The target was a TonB C-terminal domain-containing protein from Sphingomonadales.

Target sequence: MSRLAALLLMTGGFTAPAPPPQQTATIDWSSLPDLPYRAPPRLSRDMHDFAFREARSRSCPIADPNSGQWRMQVDIAVLVDGSGVVRVAVPRAIDCPTVEQYAAGLATAFAQNNLLPRESRTPQWYRTSLSFAWPQ

Starting minibinder sequence: MKIDMDKVKIRKAEDGDIFFYVLEIKKKNKYYNVYVFKEDGKYKIALQVAIKDPETGERIFYTSEETLTFTAKNEEEVFAKAKEFLEELLLKL

Predicted structure:
Amino acid sequence: MSRLAALLLMTGGFTAPAPPPQQTATIDWSSLPDLPYRAPPRLSRDMHDFAFREARSRSCPIADPNSGQWRMQVDIAVLVDGSGVVRVAVPRAIDCPTVEQYAAGLATAFAQNNLLPRESRTPQWYRTSLSFAWPQ
Amino acid sequence: MKIDMDKVKIRKAEDGDIFFYVLEIKKKNKYYNVYVFKEDGKYKIALQVAIKDPETGERIFYTSEETLTFTAKNEEEVFAKAKEFLEELLLKL
């Protein structure tokens, strides 16, 4: 509890970010608005390659090995503050922790200085997705 | 549990000024992403820290409000600075 939110509550004058994930609440993915990218991110070949190698090295579930292509989609819930910085990222569990972690980091990085203007200055939750495929 | 720095993964965004570093550190049930991005001719290192919720198993990644701003003349220098930052972080763990 306090390890996730206490620092923002106890020093006074801070905006509390933190809805459901800190309280173990299930994210309602269908209710989250899409993260409004200015320039939609495009995964590089290197990013696809890395995700594939991490998934393979960890024996992550593979949907269909006979398709000739490995694929994995990661949904990420992101809390964006009024300045456009991603403060919290929660990757949807897909039983592949290293790809989940990578996707959370990529989603945060892709949002840097890359969001359309938003009307609210309070922190808001969005969803975004990254789809990895190999070979490209 | 020890961290092998040779296993630190470094990636950068193909179409931007963003340098992205992914580091999995499992010390004390914590997970770290370190990423570097370029802004106004300088580089910034930012940290994402995750704690696994013991009840749900979810990993929640929090972006640190503190960043380190620095200059570098090439990628090799950026990597060296990111490594120095990680080494300092590990001393605090």

Every structure and every effect on binding described here was computed, not measured.

## Variant 1: V22A/Y62L

With V22A/Y62L, predicted affinity decreased sharply from that of the starting design. Binder Val22 had rested against target Tyr102, and binder Tyr62 against target Val88. The variant could not be placed reliably on the target, so its contacts were unknown. Both changes removed side-chain bulk from the interface, but this pairing could not separate their effects.

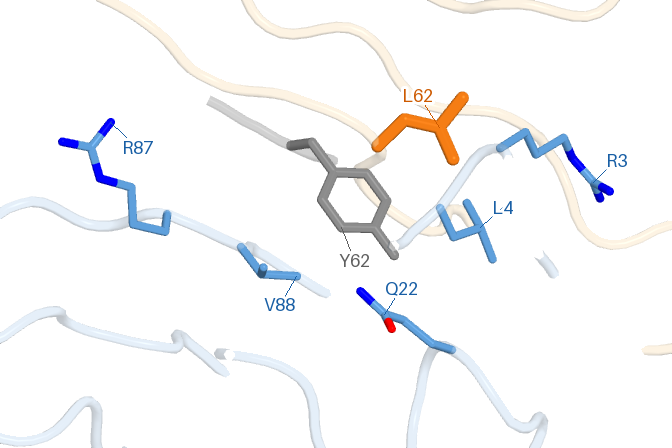
Y62L overlaid on the earlier pose, with the old side chain in gray, the new one in orange and target residues, including Arg87 and Val88, in blue. Dashes in these pictures mark polar contacts in a single prediction; the text counts only contacts that most of the models share.

## Variant 2: E24Y/E39N

E24Y/E39N left predicted binding essentially unchanged and was not kept. Binder Glu24 had formed a salt bridge with target Arg58 while lying near the like-charged Glu54. In a shifted pose, the tyrosine lay against target Phe50, Thr98 and Gln101 instead, perhaps an even trade of charge pairing for packing. Binder position 39 only grazed target Asn113 with either side chain.

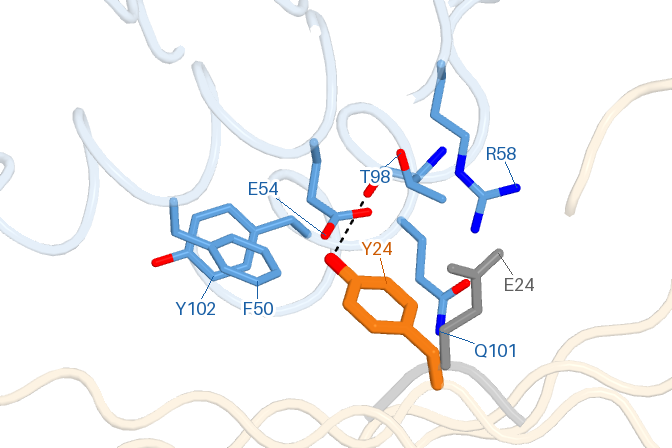
E24Y with target Phe50, Glu54, Arg58, Thr98 and Gln101.

## Variant 3: K12N/L23S

The modelled interaction got much weaker with K12N/L23S. Binder Lys12 had made no lasting contact and binder Leu23 had only brushed target Gln101, so direct contacts did not explain why no dependable complex emerged. Replacing a hydrophobic strand residue with serine may have unsettled the binder's own fold.

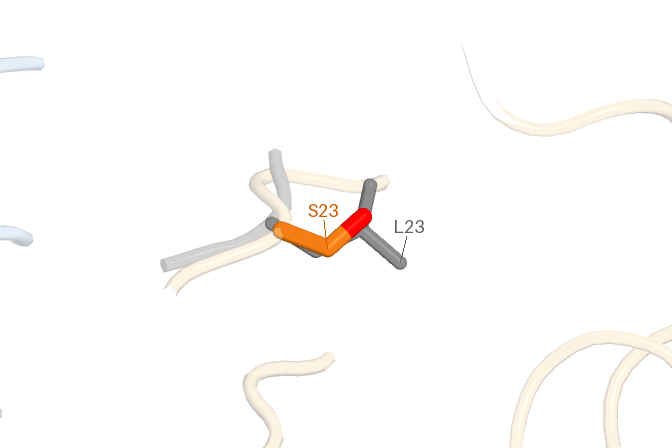
L23S overlaid on the earlier pose, with no target residue near enough to show.

## Variant 4: I18E/N33M

I18E/N33M greatly reduced predicted binding. Binder Ile18 had sat against Ala109 on a target helix, and binder Asn33 had hydrogen-bonded to both the backbone and side chain of target Gln101. The new binding position was uncertain. Either change could have been responsible, since glutamate brought charge to a nonpolar contact and methionine lacked the hydrogen-bonding amide.

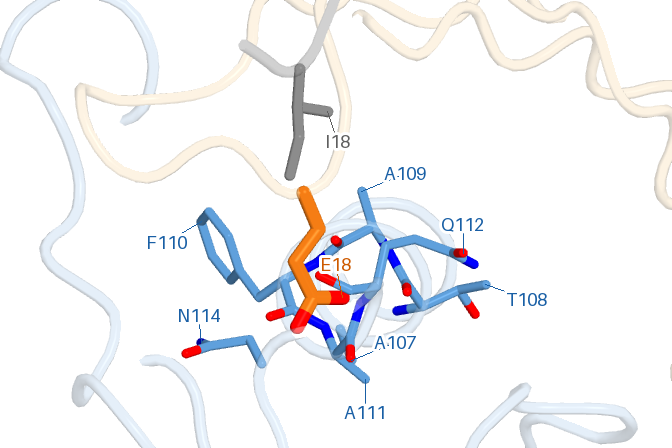
I18E superimposed on the earlier pose near target Ala109 and Phe110.

## Variant 5: N33D

Predicted affinity decreased steeply with N33D alone. The binder's aspartate still hydrogen-bonded to the side chain of target Gln101, but no longer to its backbone. As the binder moved, its Val22 left target Tyr102, its Tyr32 backbone lost a hydrogen bond to target Gln101, and its Tyr35 slid from target Thr108 to Gly105. Aspartate resembles asparagine in shape but is charged and cannot donate a side-chain hydrogen bond, which suggested that this site needed the neutral amide.

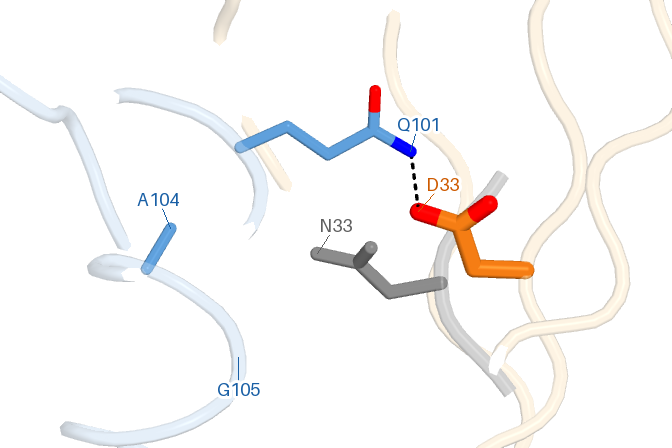
N33D with target Gln101, Ala104 and Gly105.

## Variant 6: E55M

E55M made the modelled interaction far weaker. Glu55, in a binder loop, had made only glancing contact with target Thr24, and the variant gave no trustworthy arrangement to compare. So slight a contact did not account for the loss.

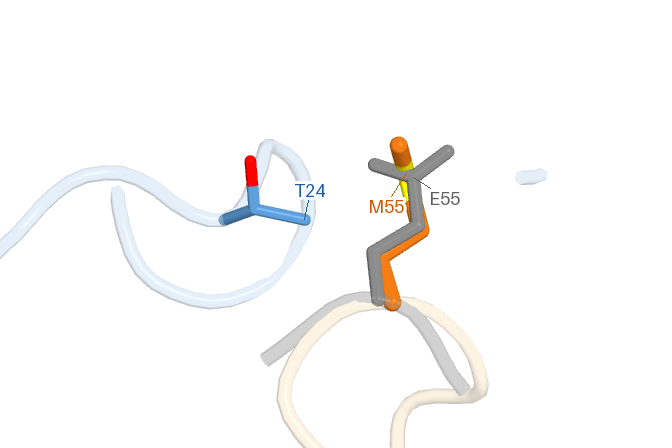
E55M overlaid on the earlier pose beside target Thr24.

## Variant 7: K26L/N33D

Predicted binding was reduced by K26L/N33D. Binder Asp33 again missed the backbone of target Gln101, although this time it stayed packed against that residue. The contacts from binder Val22 to target Tyr102 and from binder Tyr32 to target Gln101 disappeared again, while binder Phe37 reached target Ala109. The loss was milder than with N33D alone, for no clear reason, as binder position 26 had no stable target contact before or after.

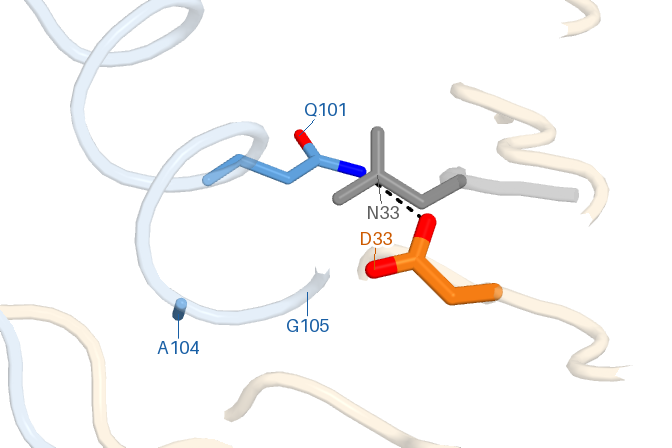
N33D in this pairing, with target Gln101, Ala104 and Gly105.

## Variant 8: E65F

E65F brought a large decrease in predicted affinity. Binder Glu65 had sat in a loop just within reach of target Arg87, and with phenylalanine the binder's placement became unreliable. A loose charge attraction may have been lost, but the contacts offered little explanation.

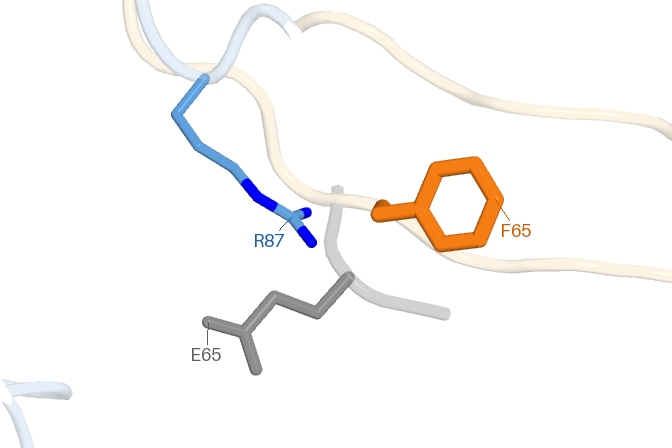
E65F superimposed on the earlier pose beside target Arg87.

## Variant 9: T63Y/S64E

After T63Y/S64E, the modelled interaction was much weaker. Binder Thr63 had paired backbone to backbone with target Arg87 and hydrogen-bonded to the backbone of target Val86, while binder Ser64 had only skimmed that arginine. The new contacts could not be trusted. Tyrosine was plausibly too long to stand in for threonine's hydroxyl at this strand edge, though the glutamate may also have contributed.

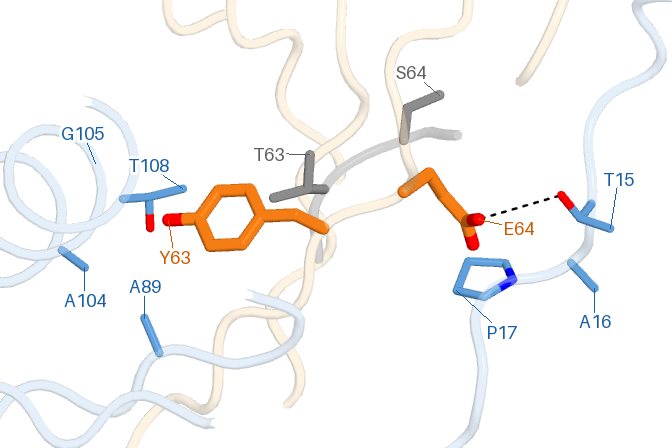
T63Y/S64E with target residues including Ala89, Ala104, Gly105 and Thr108.

## Variant 10: Y62L

On its own, Y62L severely reduced predicted binding. Binder Tyr62 had covered target Val88, between binder Phe61 and Thr63, which both paired with the target strand. Leucine yielded no credible complex, suggesting that hydrophobicity alone could not replace the tyrosine. This change was enough to account for variant 1, leaving the effect of V22A unknown.

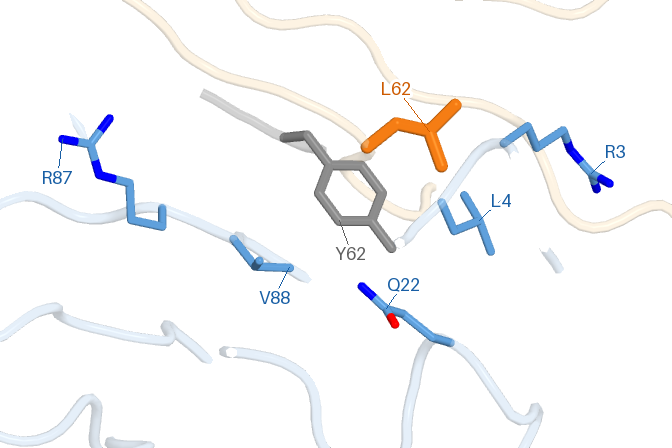
Y62L overlaid on the earlier pose near target Arg87 and Val88.

## Variant 11: V22L

With V22L, predicted affinity increased, and the variant replaced the starting sequence as the best design so far. Where binder Val22 had touched target Tyr102, leucine reached target Phe50 and Gln101, on separate helices. The pose adjusted, bringing binder Tyr35 onto target Ala109, and binder Asn33 kept its hydrogen bonds to target Gln101 but no longer packed against it. The longer nonpolar side chain probably spanned the gap between the helices better.

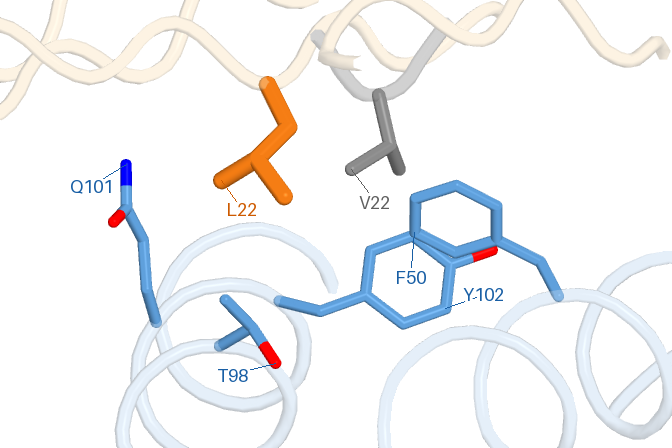
V22L with target Phe50, Thr98, Gln101 and Tyr102.

## Variant 12: K26A/F61H

Added to the V22L design, K26A/F61H made the modelled interaction far weaker. Binder Phe61 had nestled among target Ala89, Pro91, Gln101 and Ala104, with its backbone bonded to that of Ala89. Binder Lys26 had merely been near the like-charged target Arg58. A poor fit of polar histidine in this largely nonpolar site seemed the likelier cause, but the changes were not separated and the new pose was uncertain.

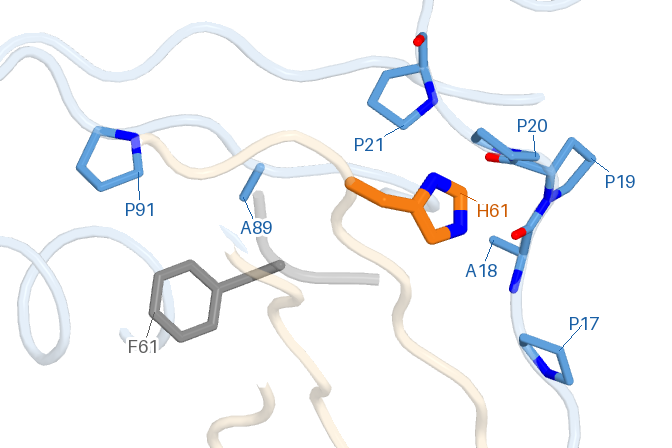
F61H superimposed on the earlier pose near target Ala89 and Pro91.

## Variant 13: N33L/L68W

Predicted binding was greatly reduced with N33L/L68W. Binder Asn33 had held target Gln101 through hydrogen bonds that a leucine side chain could not make, whereas binder Leu68 had no consistent target partner. No reliable complex was obtained. The loss agreed with the earlier replacements of Asn33, although an effect of the bulky tryptophan could not be excluded.

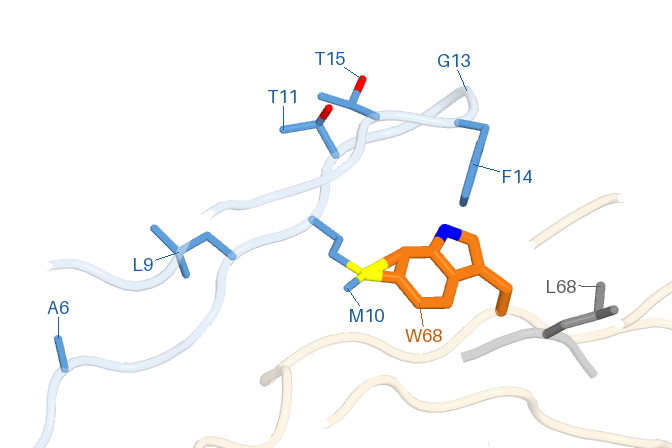
L68W with target residues including Leu9, Met10 and Phe14.

## Variant 14: F20L/Y31R

F20L/Y31R improved predicted binding, and both changes joined V22L in the best design so far. Binder Leu20 kept the phenylalanine's contacts with target Tyr102 and Gly105 and also reached Leu106. Binder Tyr31 had leaned on target Gln101; the arginine lay along target Pro97 and Gln101 and hydrogen-bonded to Thr98 and Gln101, despite the nearby positive charge of target Arg58.

The binder also shifted, its Lys9 leaving target Phe50 and its Tyr62 and Leu68 meeting target Pro20 and Leu7, respectively. A closer fit to the helix, the added hydrogen bonds or both could have produced the gain.

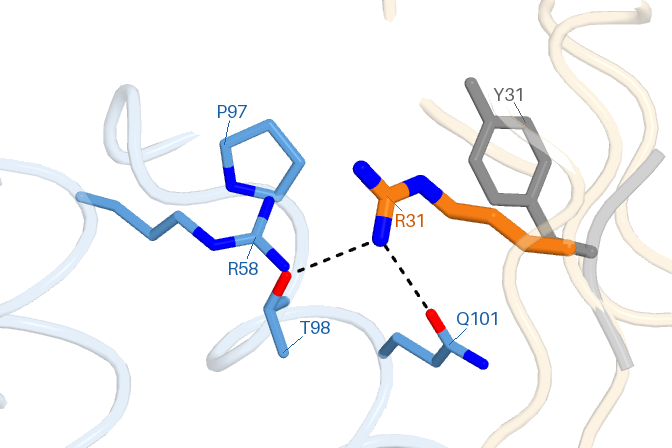
Y31R with target Arg58, Pro97, Thr98 and Gln101.

## Variant 15: Y32Q/F37W

Predicted affinity decreased sharply with Y32Q/F37W. Binder Trp37 kept the phenylalanine's contact with target Gln112, but binder position 32 lost its backbone hydrogen bond to target Gln101 and only grazed target Thr11. In the altered pose, binder Leu20 left target Tyr102, and binder Leu22 and Leu23 lost their hold on target Gln101. Either change may have nudged the binder's sheet out of position against the helix.

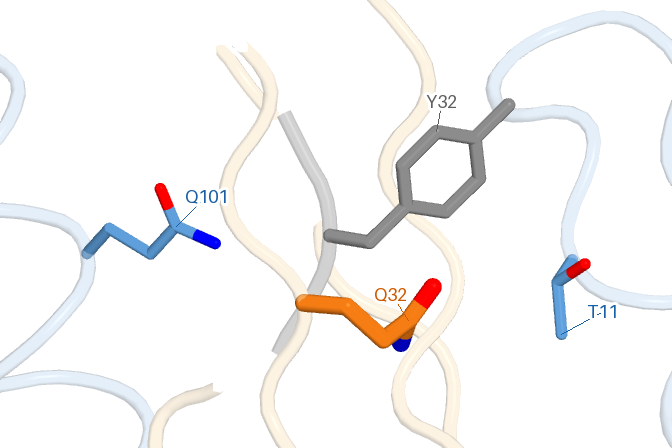
Y32Q with target Thr11 and Gln101.

## Variant 16: L20H/L22Q

The modelled interaction got weaker with L20H/L22Q. Binder His20 stayed against target Tyr102 and Gly105 but lost Leu106. Binder Gln22 retained the leucine's partners, by then target Phe50, Gln101 and Tyr102, and added a hydrogen bond to the backbone of Thr98. Meanwhile, binder Arg31 came away from target Pro97 and Thr98. The new bond apparently did not repay these losses and the cost of burying polar groups on a hydrophobic patch.

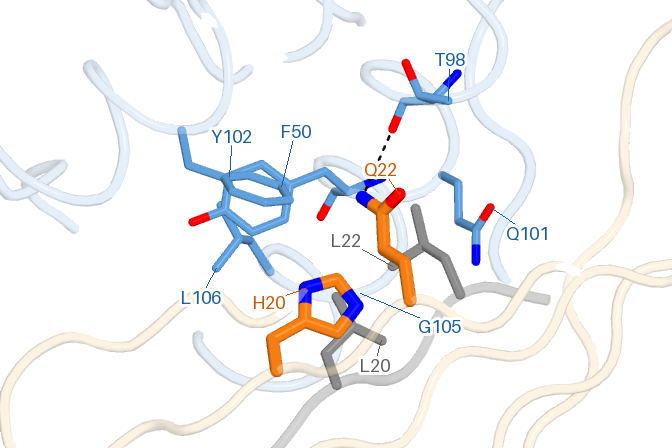
L20H/L22Q with target Phe50, Thr98, Gln101, Tyr102, Gly105 and Leu106.

## Variant 17: L47A/S64G

L47A/S64G made the modelled interaction stronger and was carried forward in the best design so far. Binder Leu47 and Ser64 had both touched target Phe14, and the serine's backbone had hydrogen-bonded to target Arg87. The smaller residues gave up these interactions, and contacts with target Leu7 and Pro20 also vanished. In the new pose, binder Asp15 hydrogen-bonded to target Ser44, though near the like-charged Asp46, and binder Tyr35 bonded to target Gln112. The local losses did not explain the gain, which may have come from the binder settling differently on the target.

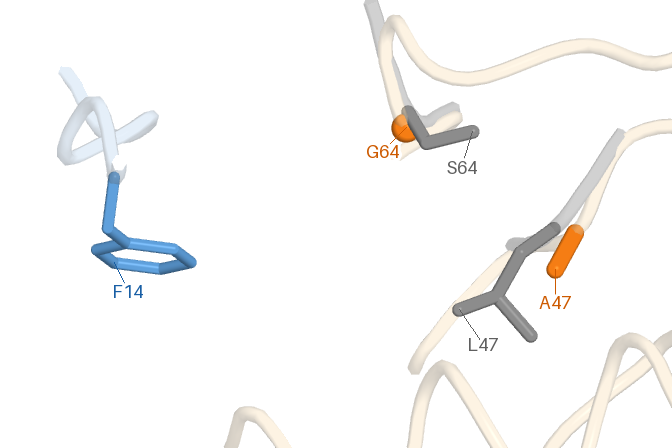
L47A/S64G with target Phe14.

## Variant 18: E14P

E14P reduced predicted binding by a wide margin. Binder Glu14 had no persistent target contact. Proline touched target Met47, but the adjacent binder Asp15 lost both its own contact with Met47 and its hydrogen bond to target Ser44. With its constrained ring and no backbone NH, proline probably distorted the binder's first strand.

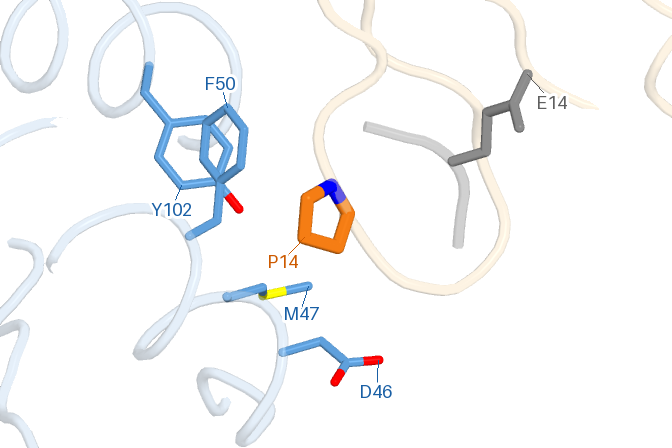
E14P, with the earlier binder overlaid on the new pose, near target Asp46, Met47, Phe50 and Tyr102.

## The final design

Variant 17 was the best overall, carrying F20L/V22L/Y31R/L47A/S64G. Its predicted affinity was far higher than that of the starting design, and its interface was modelled with confidence.

Final sequence: MKIDMDKVKIRKAEDGDIFLYLLEIKKKNKRYNVYVFKEDGKYKIAAQVAIKDPETGERIFYTGEETLTFTAKNEEEVFAKAKEFLEELLLKL

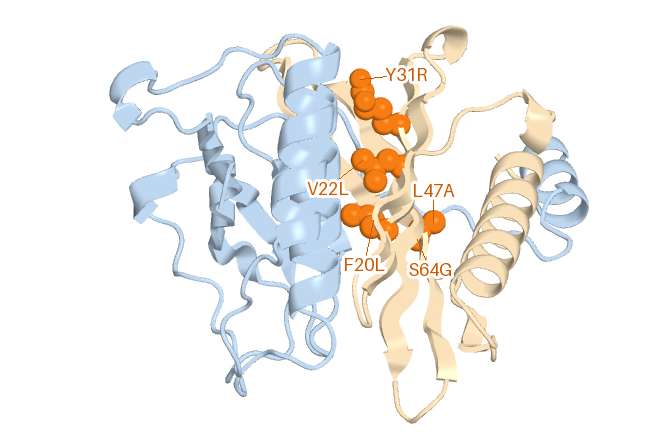
The whole final complex, with the target in pale blue, the binder in pale orange and side chains that differ from the start as orange spheres.

## What the predictions favored

Against the target helices, the predictions favored aliphatic side chains: binder Leu20 and Leu22 over the patch formed by target Phe50, Tyr102, Gly105 and Leu106, with binder Ile18 retained against target Ala109 and Phe110. Beside that patch, target Gln101 was best served by hydrogen bonds from the binder's Asn33 amide, Tyr32 backbone and Arg31 side chain, although the arginine was only introduced together with Leu20.

Along the target strand, they favored keeping the binder's aromatic Phe61 and Tyr62 and its small, hydroxyl-bearing Thr63, which together paired with the backbone of target Arg87 and Ala89 and covered Val88 and Pro91. Small residues at binder positions 47 and 64 were favored as a pair.

The clearest binder changes to avoid, each predicted to be costly alone, were N33D, Y62L, E14P and the hydrophobic replacements of loop residues Glu55 and Glu65. Paired changes argued less directly against polar side chains at binder positions 18, 20, 22, 23 and 61, and against altering binder Tyr32 and Phe37 together.